# Fitting a minibinder to a helical face of an SDR family oxidoreductase

The site on this SDR family oxidoreductase posed a mixed chemical problem. Its helices presented a patch of leucine and isoleucine bordered by lysines and aspartates, so a binder had to cover a greasy surface while accommodating charges of both signs.

Target sequence: MFNIKNKVVVITGGLGLLGNAFSMECARHGASVVIADLDDKKAKDTIERIKKETKNNNVLFQHCNITNKDDALALIDATLKKFGKIDALVNNAYPKNKNYGKKFEEVSFEDFCENINMHLGGYFLITKEVSKIMIKQNFGNVINLASIYGFSAPKFEIYEGTQMTMPVEYAAIKGAIINLTRYLAAYLGKYNIRVNSISPGGVFNDQPESFVRKYSKNVVLGGKMAATEDLTGILIFLLSDASKYMTGQNLVIDGGWTL

Starting minibinder, 83 residues: GFVFDYERFEALATPDPDSDNAEWAEQMAELVEQLVENYPERPFLQIILPDIREYPTDSEFYGEFREDVAEAVRVVLRLIAAD

All structures and binding effects described here were computed, not measured. Each variant was built on the best design so far, the incumbent, and compared with it.

## I47D

I47, on binder helix 3, lay against target I133 and K136. Incorporating I47D was predicted to reduce affinity sharply. No reliable bound structure emerged, probably because a short, charged side chain was a poor cover for isoleucine.

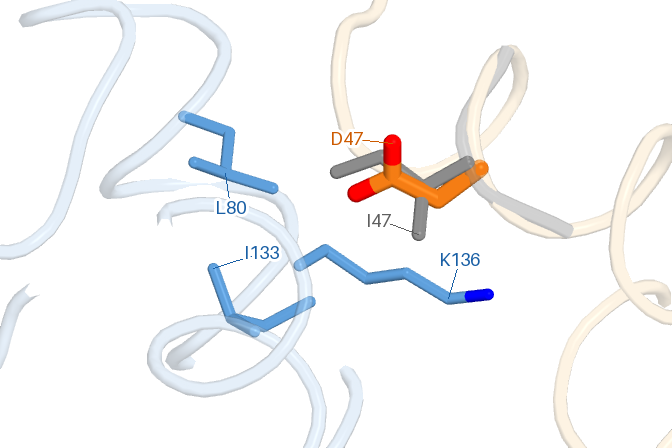
I47D laid onto the earlier pose near target L80, I133 and K136, with the old side chain gray, the new one orange and target residues blue. Only one of the repeated predictions is pictured each time, with dashes for its possible hydrogen bonds; only those that persist from model to model count as bonds in the text.

## L79F

L79, on binder helix 4, rested on target A74 and D77. Predicted affinity after L79F stood far below the incumbent's. The binder could not be placed with confidence, and the rigid ring may have been too bulky for this spot.

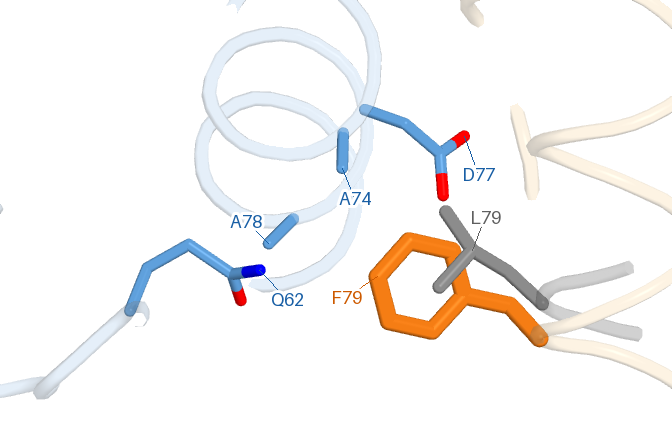
L79F with target Q62, A74, D77 and A78.

## R42Y and D68E

Binder loop residue R42 formed a salt bridge with target D77 and leaned against the like-charged K81, while D68 on binder helix 4 paired with target K69 and K132. Honestly, the R42Y/D68E mutant looked like a big step backward in predicted binding. Its pose was uncertain. Losing the arginine's salt bridge was a plausible cause, but neither swap was tested alone.

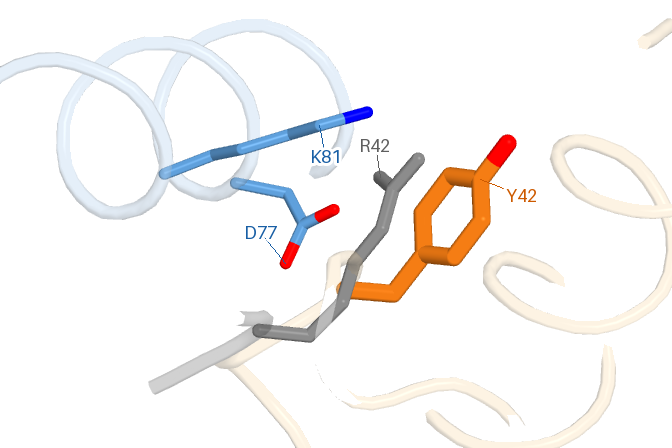
R42Y with target D77 and K81.

## I47Y

Binder I47, still against target I133 and K136, was next replaced with tyrosine. Incorporating I47Y was predicted to boost affinity, and this variant became the incumbent. Y47 kept those contacts and also reached target L80. The ring presumably covered more of the nonpolar patch, something aspartate could not do.

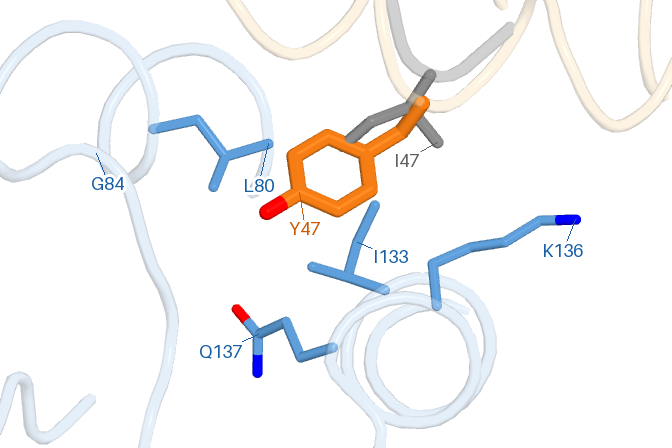
I47Y with target L80, G84, I133, K136 and Q137.

## E41D and F44Y

Binder loop residue E41 only grazed target K81, whereas F44 on binder helix 3 sat among target L73, I76, D77, L80 and I133. Modelled affinity after E41D and F44Y stood below the incumbent's.

D41 packed against target K81 and formed a salt bridge with it, and Y44 gained a backbone hydrogen bond to target D77 but lost L80. Binder P43 picked up target K81, while binder E71 and V75 lost target L73 and A74, respectively. The new polar contacts may not have repaid the lost packing, though the comparison could not assign that to either swap.

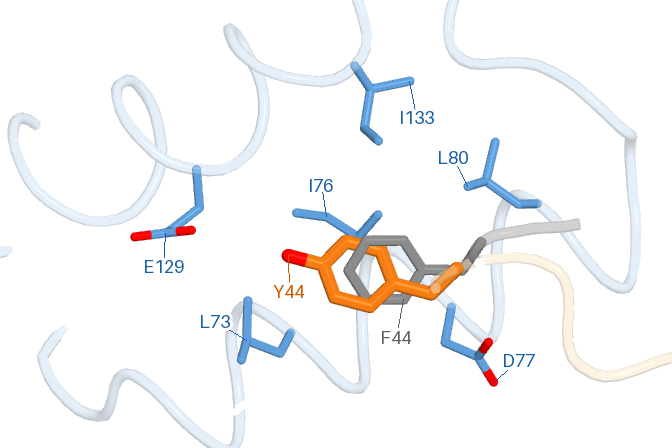
F44Y with target L73, I76, D77, L80, E129 and I133.

## F44N and Y47F

Binder F44 occupied the middle of the patch, with Y47 alongside on target L80, I133 and K136. The F44N/Y47F mutant looked, frankly, like a major setback for predicted binding. There was no dependable pose to inspect. Putting a small amide in place of the central ring seemed likelier to hurt than removing a hydroxyl, but the effects were not separated.

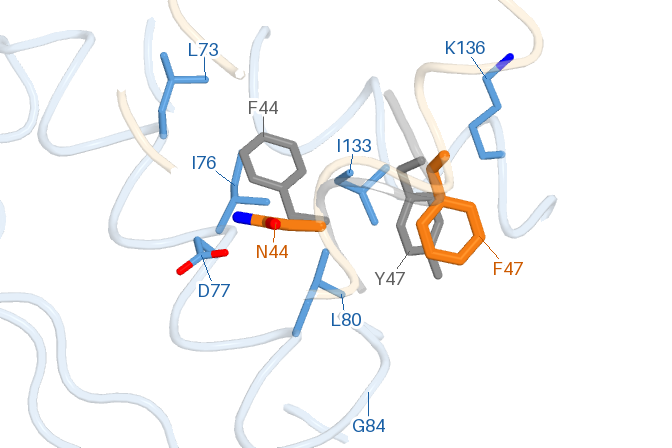
F44N and Y47F laid onto the earlier pose, with target L73, I76, D77, L80, G84, I133 and K136.

## D83Y

The binder's terminal residue, D83, made a salt bridge with target K81. Incorporating D83Y was expected to reduce affinity. The tyrosine found no lasting partner on the target, so the swap apparently gave up a charge pair for nothing.

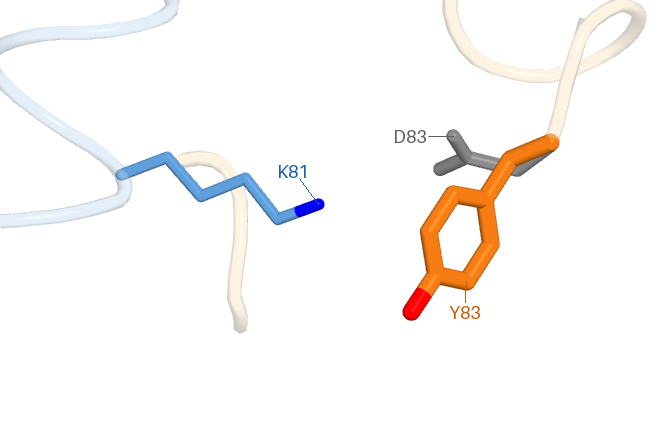
D83Y with target K81.

## Y47E and L79H

Binder Y47 covered target L80, I133 and K136, and binder L79 met target A74 and D77. Computed affinity after Y47E and L79H fell far below the incumbent's. No convincing complex formed in the prediction. An acid at position 47 echoed I47D, although the histidine ring could also have contributed.

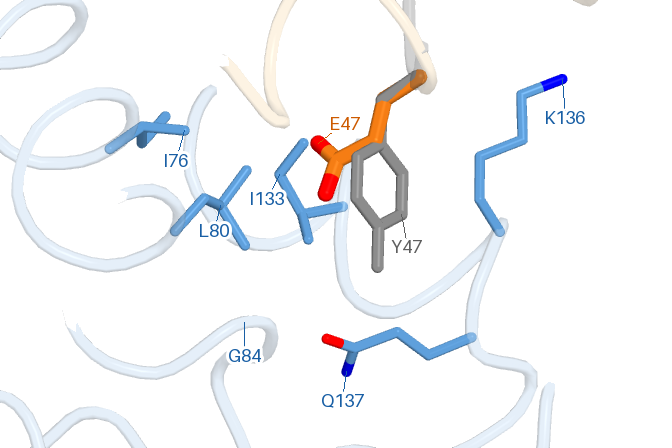
Y47E laid onto the earlier pose, with target I76, L80, G84, I133, K136 and Q137.

## E41D and A72E

Binder E41 brushed target K81, and A72 on binder helix 4 sat against target L73. Honestly, the E41D/A72E mutant looked much worse in predicted binding.

D41 formed a salt bridge with target K81. E72 kept target L73 and paired with K132 but came close to the target's acidic E129, and binder E71 lost its contact with L73. Repulsion, or the cost of stripping water from a charge beside leucine, may have outweighed the new bridges. E41D could have shared the blame.

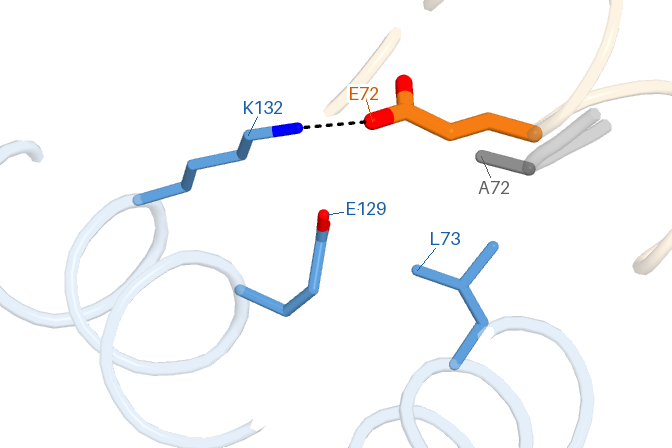
A72E with target L73, E129 and K132.

## L79F with Y47 in place

Binder L79, against target A74 and D77, was again replaced with phenylalanine. Incorporating L79F was predicted to cut affinity heavily. This time there was a pose to read: F79 kept target A74 but lost D77, and binder E71 came off target L73. The ring may have propped helix 4 away from the surface.

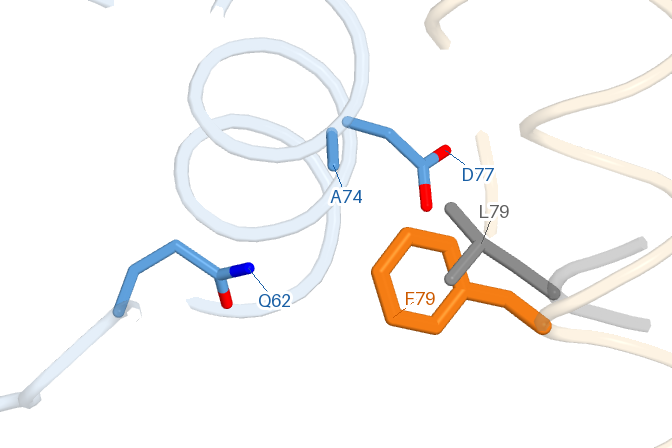
L79F with target Q62, A74 and D77.

## F44N and L79M

These swaps replaced binder F44, at the heart of the nonpolar patch, and binder L79, beside target A74 and D77. Predicted affinity after F44N and L79M stood far below the incumbent's. As with the earlier F44N variant, the binder's placement was unreliable. That pointed toward the missing ring and left methionine's own effect unknown.

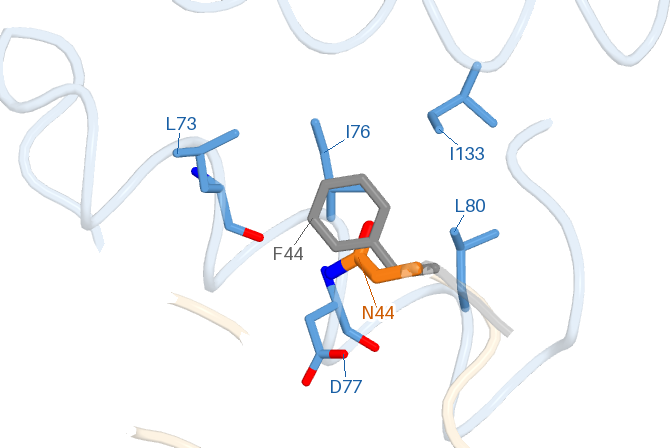
F44N laid onto the earlier pose, with target L73, I76, D77, L80 and I133.

## P50D

P50, within binder helix 3, had no consistent contact with the target. Honestly, the P50D mutant looked like a large improvement in predicted binding, and it became the incumbent, carrying Y47 with it.

D50 only skimmed target K136, so direct contacts hardly explained the gain. Proline lacks the backbone amide hydrogen that helices use for hydrogen bonding, and replacing it may have steadied the helix bearing binder F44 and Y47. A negative charge near the lysine might also have helped.

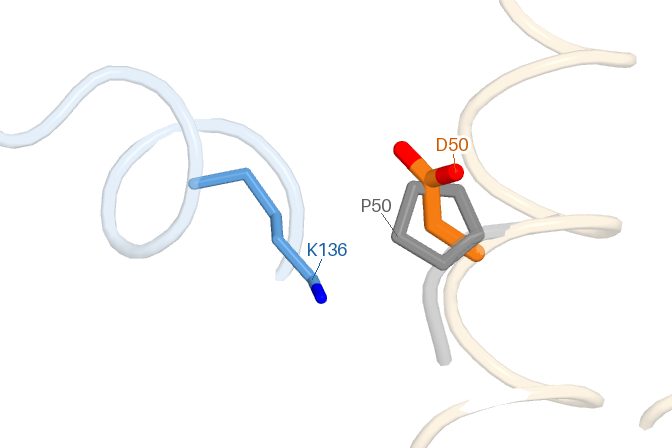
P50D with target K136.

## P15A and L79A

Binder P15 lay in a loop without stable target contact, while binder L79 still touched target A74 and D77. Incorporating P15A and L79A was predicted to boost affinity, and both were carried into the new incumbent.

A15 stayed out of contact, A79 just grazed target D77, and binder A72 lost target L73, so added packing was not the explanation. A small residue at 79 may have let the helix settle more comfortably, consistent with the phenylalanine results, but P15A could have acted through the binder's fold.

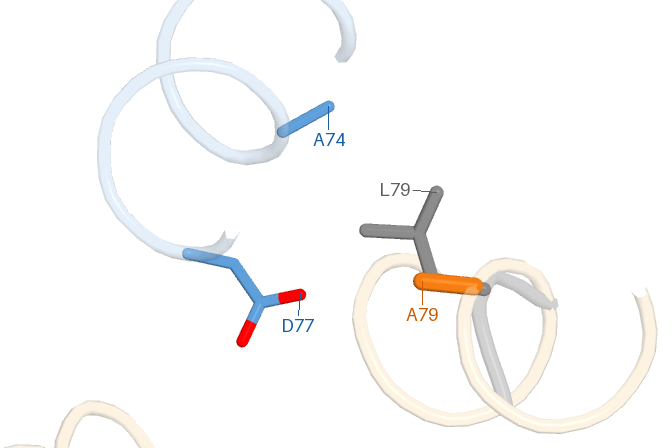
L79A with target A74 and D77.

## F44Y

Binder F44, contacting target L73, I76, D77, L80 and I133, was now changed alone. Modelled affinity after F44Y stood about level with the incumbent's, and phenylalanine stayed. Y44 lost target L73 but held the rest, suggesting that the ring did the work and the hydroxyl added little. The earlier E41D/F44Y loss might therefore have reflected E41D or the different background.

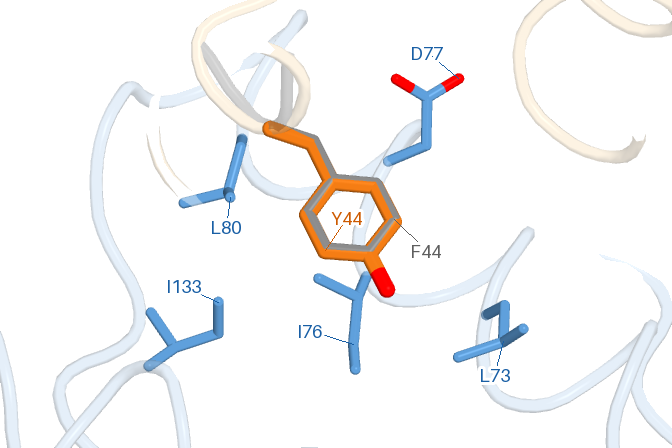
F44Y with target L73, I76, D77, L80 and I133.

## R78H

R78, on binder helix 4, formed a salt bridge with target D70. The R78H mutant looked like a wash in predicted binding and was not kept. H78 made no persistent contact, while binder D51 regained a salt bridge with target K136 that it had made in the starting design. Either that compensated, or the arginine's bridge contributed little.

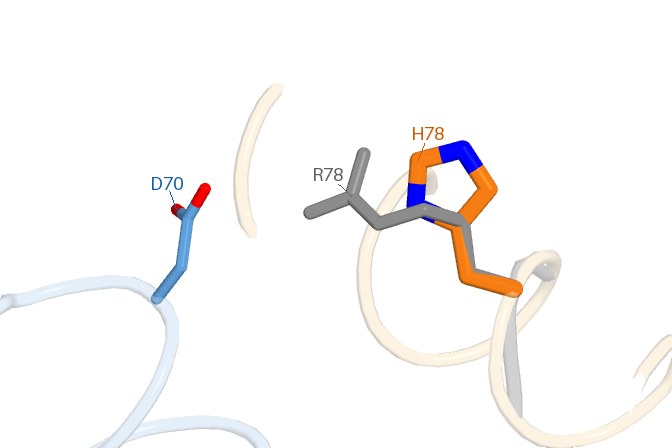
R78H with target D70.

## E71T

E71, on binder helix 4, lay across target K69, D70 and L73, pairing with the lysine but sitting near the aspartate's like charge. Incorporating E71T was predicted to leave affinity about unchanged, so the incumbent stood. T71 made only glancing contact with target D70 and L73. Relief of the repulsion may have offset the lost bridge and packing.

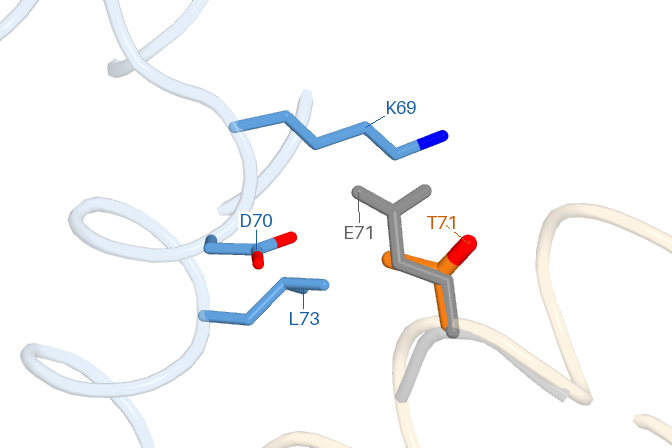
E71T with target K69, D70 and L73.

## P15A, I47Y, P50D and L79A together

The best design of the series combined P15A, I47Y, P50D and L79A. It was predicted to bind far better than the start, with a confidently modelled interface.

Final sequence: GFVFDYERFEALATADPDSDNAEWAEQMAELVEQLVENYPERPFLQYILDDIREYPTDSEFYGEFREDVAEAVRVVLRAIAAD

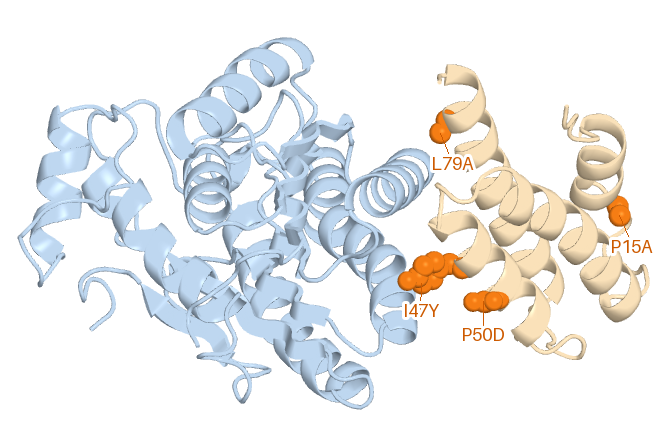
The whole final complex, with the target pale blue, the binder pale orange and side chains that differ from the start as orange spheres.

The predictions favored an aromatic core on binder helix 3: phenylalanine or tyrosine at 44 over target I76, L80 and I133, and tyrosine at 47 spanning target L80, I133 and K136. Binder P43, V75 and V76 added nonpolar contacts but were never varied. Aspartate was strongly preferred to proline at binder position 50, and alanine did well at 79, though only tested alongside P15A.

Around that core, the favored design paired binder R42 with target D77, D68 with target K69, E54 with target K136, and D83 with target K81. The acid at 83 had the clearest support, whereas the charges at binder 71 and 78 could each be replaced at little predicted cost.

On the binder, the predictions argued against aspartate at 47 and phenylalanine at 79. From paired swaps only, they also cautioned against asparagine at 44, glutamate at 47 or 72, aspartate at 41, and R42Y with D68E. Overall, they favored keeping the nonpolar patch well covered over adding salt bridges at the expense of packing.